Engineer: The surface this antibody Fv covers is a mostly helical patch of hydrophobic and charged side chains on the HTH merR-type domain of the Shigella flexneri mercuric resistance operon regulatory protein.

The target sequence is: NLTIGVFAKAAGVNVETIRFYQRKGLLREPDKPYGSIRRYGEADVVRVKFVKSAQRLGFSLDEIAELLRL

The starting design is: VH: QVQLVQSGAEVKKPGASVKVSCKAFGYTFTYYFIHWVRQAPGQGLEWVGWIYSKRGRTNYAQKFQGRVTMTRDTSISTAYMELSRLRSDDTAVYYCARSKGFFFALDIWGQGTMVTVSS VL: DIQMTQSPSSVSASVGDRVTIACRASESIYIALNWYQQRPGKAPQLLIYAASTLQSGVPSRFSGSGSGTDFTLTINSLQPEDFATYYCQQGKGTTLTFGGGTKLEIK

Here is the predicted structure of the unmutated complex.
């Protein structure tokens, strides 16, 4: 699991973007999946890369949130 | 029950076009992507592209760019794939399959549509 | 494009055996790797997604492992119905790539 800075670099975004995605519900709360002291894992990286790619294709943030909830 | 049902087999000549349909049952069609994946006889799986059912946005594999068009009709929960300028090496079973955006796991597949291109 | 390489291309095994199939990505795909089973004459079926998560209804003798570039599908205690071709597929970003497949034949 990655620190937020390493996670942001891996995902190709800055830390502010990670926090913005968390506030918008696009990235789940990282401390719940396992009870681990580490905050971010590879599933989180894949999720951010999906969000970025979908935005480039013209999806709204609301649409992306809906796709990720299901 | 959740399922995807495809149109029947097609036989085409080189240079023609084919349009395959994929009708969704048992789930909210507009919440998912529909992918098209083909399999030539005795060969592996090849991703053709996807369409986002709600808004009709598409993304095609580079190999098919310019020859494939994916559309959908949300009023009848149906996706379509049209492939033009057919060649003999387009002979394959064409599958539709659904996914959400995360990981692109294709959890429900149609039964497949055989498209044969021969002179 | 991300290339997916499966090995072996075919494997012969007996009922009860443990079988391992490998899948390698040309660049890191983290855990964005899914596995499918295709029985002869049938559509593929999802077995495992996100490298190691079993799809609902899939027997526990199937398991997946790996991350990054190297992934493994394992079938413990092979059953007669496991005759099939197995495919890996990457789902990083908004495109998909399948591996070439591994045909599992029973001796």
């Amino acid at each position: 699991n990655l620190t937020i800075g390493v996670f942001a670099k891996a995902a190709g975004v800055n830390v502010e973007t990670i926090r913005f995605y968390q506030r918008k519900g696009l990235l789940r709360e990282p401390d719940k999946p396992y009870g681990s002291i580490r905050r971010y894992g590879e599933a989180d990286v894949v999720r951010v890369k999906f969000v970025k790619s979908a935005q480039r294709l013209g999806f709204s943030l609301d649409e992306i949130a809906e796709l990720l909830r299901l | 029950q959740v399922q995807l049902v495809q149109s029947g087999a097609e036989v085409k000549k080189p240079g023609a076009s084919v349009k395959v349909s994929c009708k969704a049952f048992g789930y909210t069609f507009t919440y998912y992507f529909i992918h098209w994946v083909r399999q030539a006889p005795g060969q592996g799986l090849e991703w053709v592209g996807w369409i986002y059912s709600k808004r009709g946005r598409t993304n095609y594999a580079q190999k098919f760019q310019g020859r494939v068009t994916m559309t959908r009709d949300t009023s009848i929960s149906t996706a379509y794939m049209e492939l033009s300028r057919l060649r003999s090496d387009d002979t394959a079973v064409y599958y539709c399959a659904r996914s959400k955006g995360f990981f692109f796991a294709l959890d429900i597949w149609g039964q497949g549509t055989m498209v044969t291109v021969s002179s | 494009d991300i290339q997916m390489t499966q090995s072996p291309s075919s494997v012969s095994a007996s009922v009860g055996d443990r079988v391992t199939i490998a899948c390698r990505a040309s660049e890191s795909i983290y855990i964005a790797l899914n596995w499918y089973q295709q029985r002869p004459g049938k559509a593929p079926q999802l077995l495992i997604y996100a490298a190691s998560t079993l799809q609902s209804g899939v027997p526990s003798r199937f398991s997946g492992s790996g991350s990054g570039t190297d992934f493994t599908l394992t079938i413990n205690s092979l059953q007669p119905e496991d005759f099939a071709t197995y495919y890996c597929q990457q789902g990083k970003g908004t495109t998909l790539t399948f591996g070439g497949g591994t045909k599992l034949e029973i001796k």

Analyst: All the structures and binding effects we discuss are computed predictions, not measurements. Binder residues carry VH or VL, and residues without a chain label are the target's. Numbering runs sequentially along each chain.

Engineer: What does VH R55K do?

Analyst: Predicted binding is unchanged. In CDR-H2, the arginine forms a salt bridge with target E63. Lysine still lies against E63 but lacks the bridge, which suggests that pairing contributes little. The starting design remains the running best.

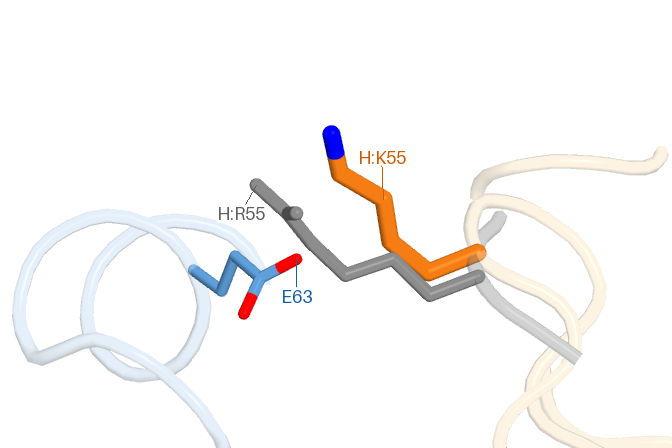
VH R55K beside target E63, with the old side chain gray, the new one orange and target residues blue. Here and below, any dashes link polar atoms that lie close in one sampled model; some don't hold up in repeat predictions, and the text doesn't count them.

Engineer: And serine there, VH R55S?

Analyst: Predicted affinity holds level, so arginine stays. Serine gives up the charge and only grazes E63, while VH N59 gains a contact with L57. A long, positive side chain appears dispensable here.

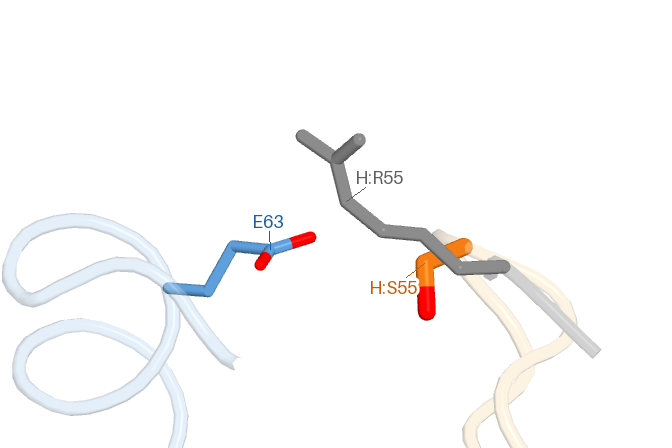
VH R55S with target E63.

Engineer: How does VL Y30M fare?

Analyst: Predicted binding is reduced, and the mutation is dropped. This CDR-L1 tyrosine lies across E42, V45, V46 and K49 on a target helix. Methionine cannot be placed reliably, so it is only an inference that a flexible chain covers that surface less well.

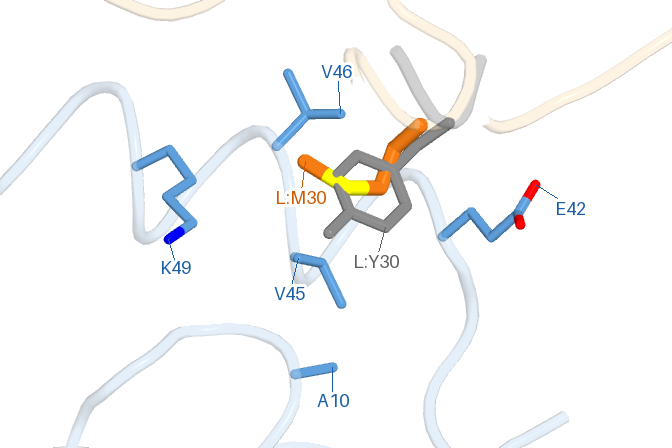
VL Y30M with target A10, E42, V45, V46 and K49.

Engineer: What about VH F102K, in CDR-H3?

Analyst: The calculation has no preference, so phenylalanine stays. Its ring rests against A43, V46, R47 and L68, whereas lysine brings a positive charge close to positive R47. That looks unfavorable, and the contacts don't explain why it is tolerated.

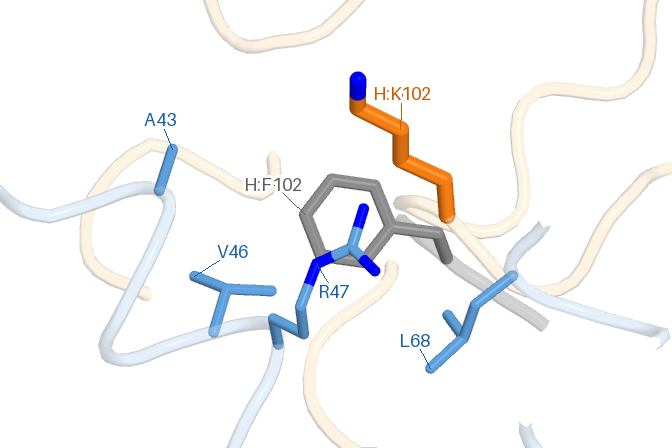
VH F102K with target A43, V46, R47 and L68.

Engineer: And VH K100V in the same loop?

Analyst: Predicted binding is unchanged, and lysine is retained. It touches L70 and hydrogen-bonds to its backbone; valine hardly reaches that residue, while VH N59 picks up L57. A bond to the end of the target chain may be worth little, since chain ends tend to be mobile.

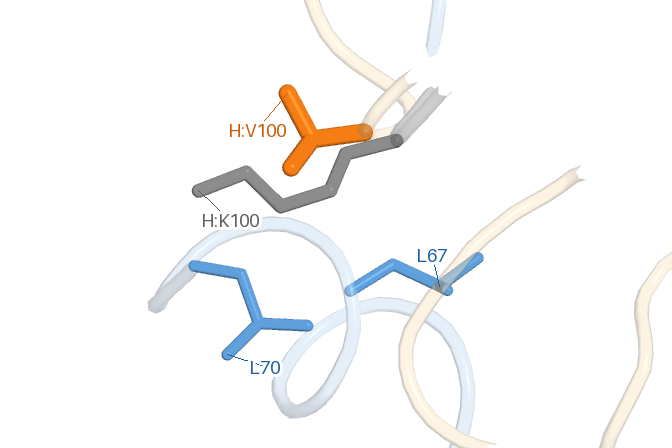
VH K100V with target L67 and L70.

Engineer: What happens with VH R57Q/VL Y30L?

Analyst: Predicted affinity stays about the same, and neither mutation is kept. In CDR-H2, glutamine retains the F59 contact but loses arginine's salt bridge to E63 and hydrogen bond to the G58 backbone. Leucine covers V45 and V46, the hydrophobic middle of the tyrosine's footprint, which may be sufficient. Elsewhere, VH Y31 leaves L70 and VH K100 loses its hydrogen bond there.

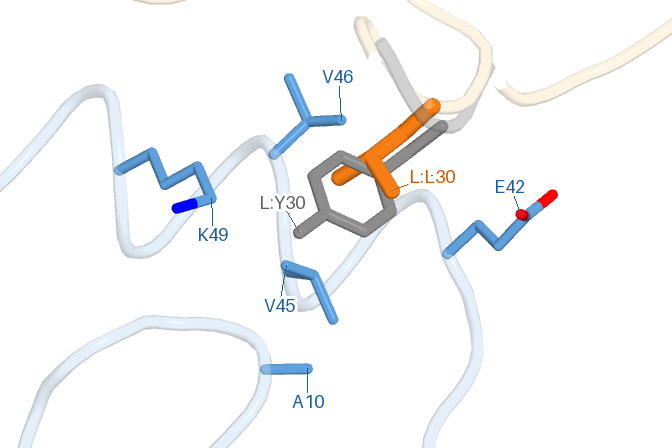
VL Y30L with target A10, E42, V45, V46 and K49.

Engineer: How about VH Y52N?

Analyst: Predicted affinity falls, so tyrosine stays. From CDR-H2, its ring sits against F59 and L67. The position of the asparagine is uncertain, but a small polar amide is plausibly a poor partner for those hydrophobic side chains.

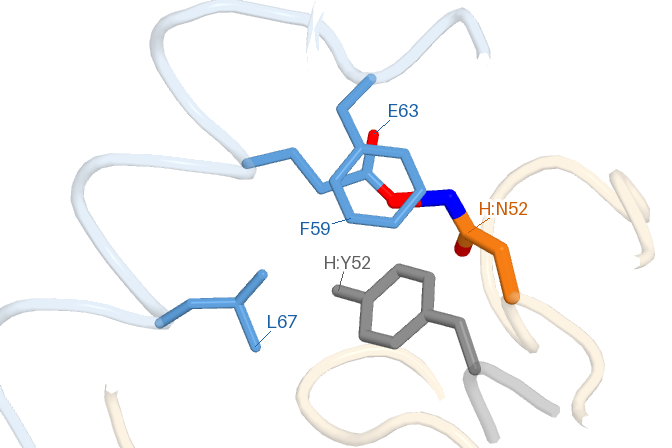
VH Y52N with target F59, E63 and L67.

Engineer: What does VL K92L do?

Analyst: Predicted binding is greatly improved, and this mutant becomes the running best. The CDR-L3 lysine has no lasting contact with the target, whereas leucine settles against V46 and K49. It probably buries the valine and the hydrocarbon stem of K49, and removing a positive charge near K49 may also help. Around it, VH F102 gains F50 and VH N59 gains L57, while VL Y30 loses V46.

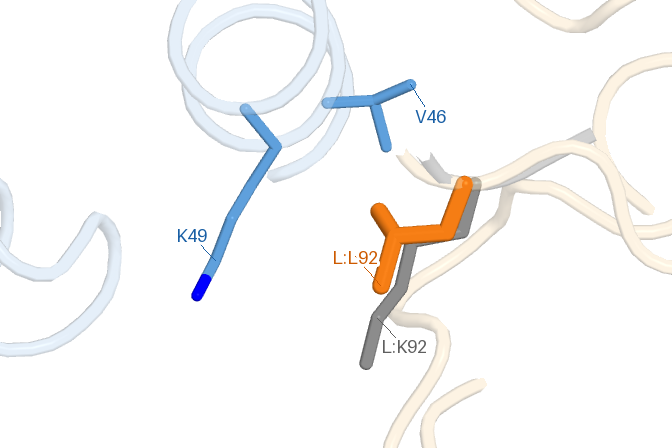
VL K92L with target V46 and K49.

Engineer: On that background, what about VH K54Y/VL Y30W?

Analyst: The modelled interface deteriorates sharply, and both mutations are discarded. In the running best, VH K54 of CDR-H2 forms a salt bridge with E66; tyrosine keeps the contact without the charge. At VL 30, tryptophan keeps E42 and adds V46 but loses V45, K49 and a hydrogen bond to the A10 backbone. VH F33 and VH F104 also come away from F50, and VH F103 from A43. The added bulk may disturb the overall fit, though neither mutation can be blamed alone.

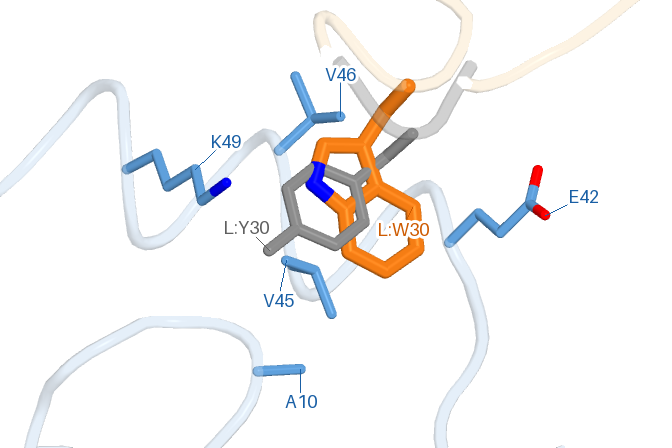
VL Y30W with target A10, E42, V45, V46 and K49.

Engineer: And VH Y31D, in CDR-H1?

Analyst: Predicted binding is unchanged, as is the running best. Tyrosine and aspartate both lean on L70 despite their different chemistry, suggesting a permissive position at the rim.

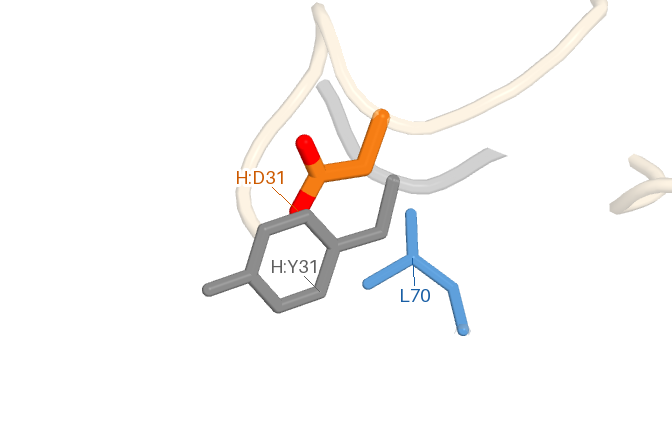
VH Y31D with target L70.

Engineer: How does VH R57H/VL T94Y compare?

Analyst: It is neither favored nor disfavored by the calculation, and is not adopted. Histidine keeps F59 but gives up the bonds to G58 and E63. In CDR-L3, tyrosine covers F50, S53, A54 and L57 as threonine does, adding a hydrogen bond to the F50 backbone. Among other shifts, VH Y52 and VH K54 lose interactions with E66. Gains and losses may cancel, or each may be minor.

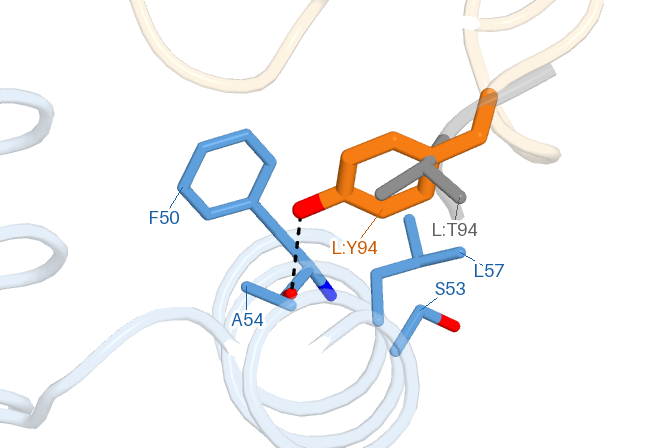
VL T94Y with target F50, S53, A54 and L57.

Engineer: What about VH F33L/VL I31N?

Analyst: Predicted affinity is steady, so the running best stands. In CDR-H1, leucine keeps L67 but no longer reaches F50. In CDR-L1, asparagine keeps E42 but lets go of A43. Neither lost contact appears essential.

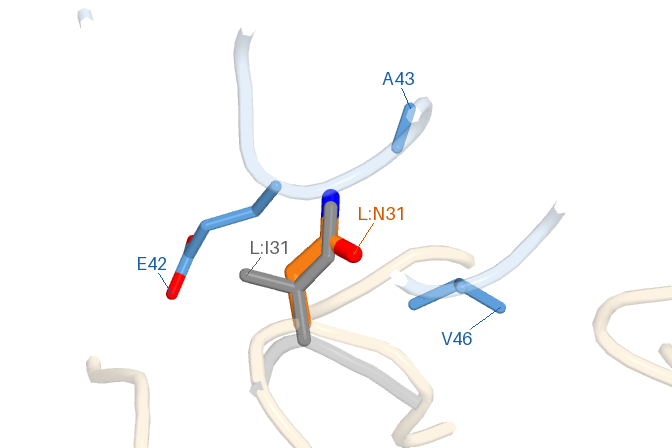
VL I31N with target E42, A43 and V46.

Engineer: What comes of VH R55S/VL I29V?

Analyst: Predicted affinity rises, and both mutations join the running best. Serine surrenders arginine's salt bridges, here to E63 and E66, while valine in CDR-L1 only brushes V46, as isoleucine does. VH Y52 loses its hydrogen bond to E66, but VH R57 gains one to the L57 backbone and closes against G58. A smaller neighbor may let that arginine settle. Still, VH R55S alone is neutral in the starting design, so the credit cannot be assigned to either mutation.

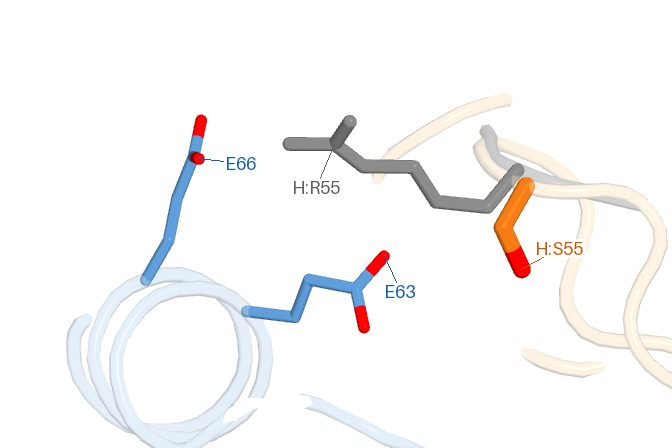
VH R55S with target E63 and E66.

Engineer: And VH F102P?

Analyst: The modelled interface improves, making this the running best. Proline meets the same residues as phenylalanine: V46, R47, F50 and L68. The differences lie elsewhere. VH K100 gains a hydrogen bond to the E66 backbone, VH Y31 moves from L70 to E66, and VH Y52 reaches E63, while VH K54 and VH R57 lose their salt bridges. Since lysine is also tolerated here, an aromatic ring seems unnecessary; proline may help by restraining CDR-H3 in a suitable shape.

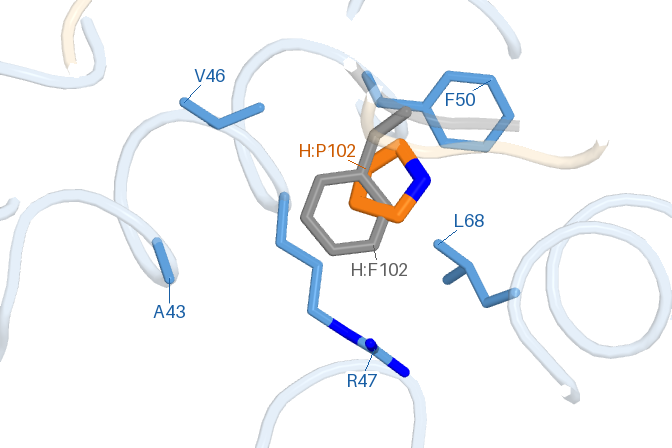
VH F102P with target A43, V46, R47, F50 and L68.

Engineer: What does VL G93P do?

Analyst: Predicted binding is unchanged, so glycine stays. It merely skims K49, F50 and S53 from CDR-L3, whereas proline rests on K49 and F50. VH F103 gains A43, but VL T94 loses S53, perhaps offsetting the extra packing.

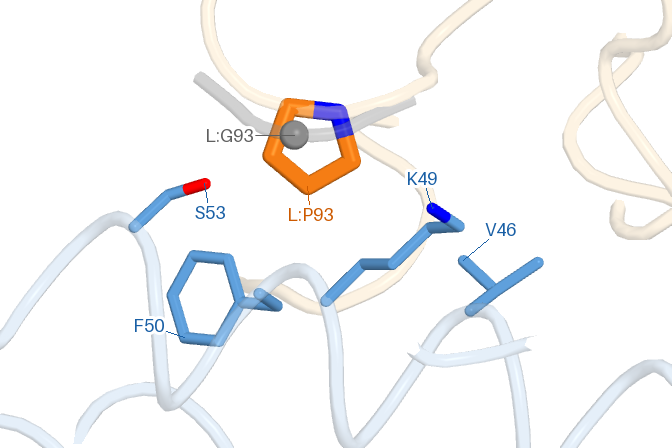
VL G93P with target V46, K49, F50 and S53.

Engineer: Which design is best overall?

Analyst: The one carrying VH R55S/F102P and VL I29V/K92L. Its predicted binding is greatly improved over the start, and its interface is modelled with confidence.

Its sequence is: VH: QVQLVQSGAEVKKPGASVKVSCKAFGYTFTYYFIHWVRQAPGQGLEWVGWIYSKSGRTNYAQKFQGRVTMTRDTSISTAYMELSRLRSDDTAVYYCARSKGPFFALDIWGQGTMVTVSS VL: DIQMTQSPSSVSASVGDRVTIACRASESVYIALNWYQQRPGKAPQLLIYAASTLQSGVPSRFSGSGSGTDFTLTINSLQPEDFATYYCQQGLGTTLTFGGGTKLEIK

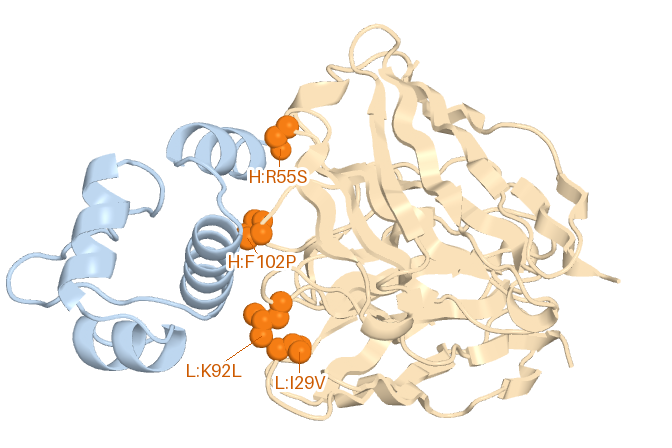
The whole final complex, with the target pale blue, the binder pale orange and side chains that differ from the start as orange spheres.

Engineer: So what does this target want from a binder?

Analyst: The predictions favor hydrophobic cover over two neighboring areas. On the helix bearing V46, K49 and F50, they favor leucine over lysine at VL 92, the clearest single gain, and proline at VH 102. VL Y30, VH F103 and VH F104 also cover this helix, though the two phenylalanines are untested. Around L57, F59 and L67, the aromatic VH Y52 is favored over asparagine, and sits alongside VH W50 and VH F33.

Hydrogen bonds from VH R57, VH K100 and VH G101 fasten onto the target backbone in the final model, although replacements at VH 57 and VH 100 are tolerated in earlier backgrounds. Salt bridges to E63 appear optional.

The calculations disfavor methionine at VL 30, asparagine at VH 52, and especially tryptophan at VL 30 combined with tyrosine at VH 54. Overall, they favor nonpolar side chains that fit the target's hydrophobic surface closely, rather than extra bulk or more charge pairs.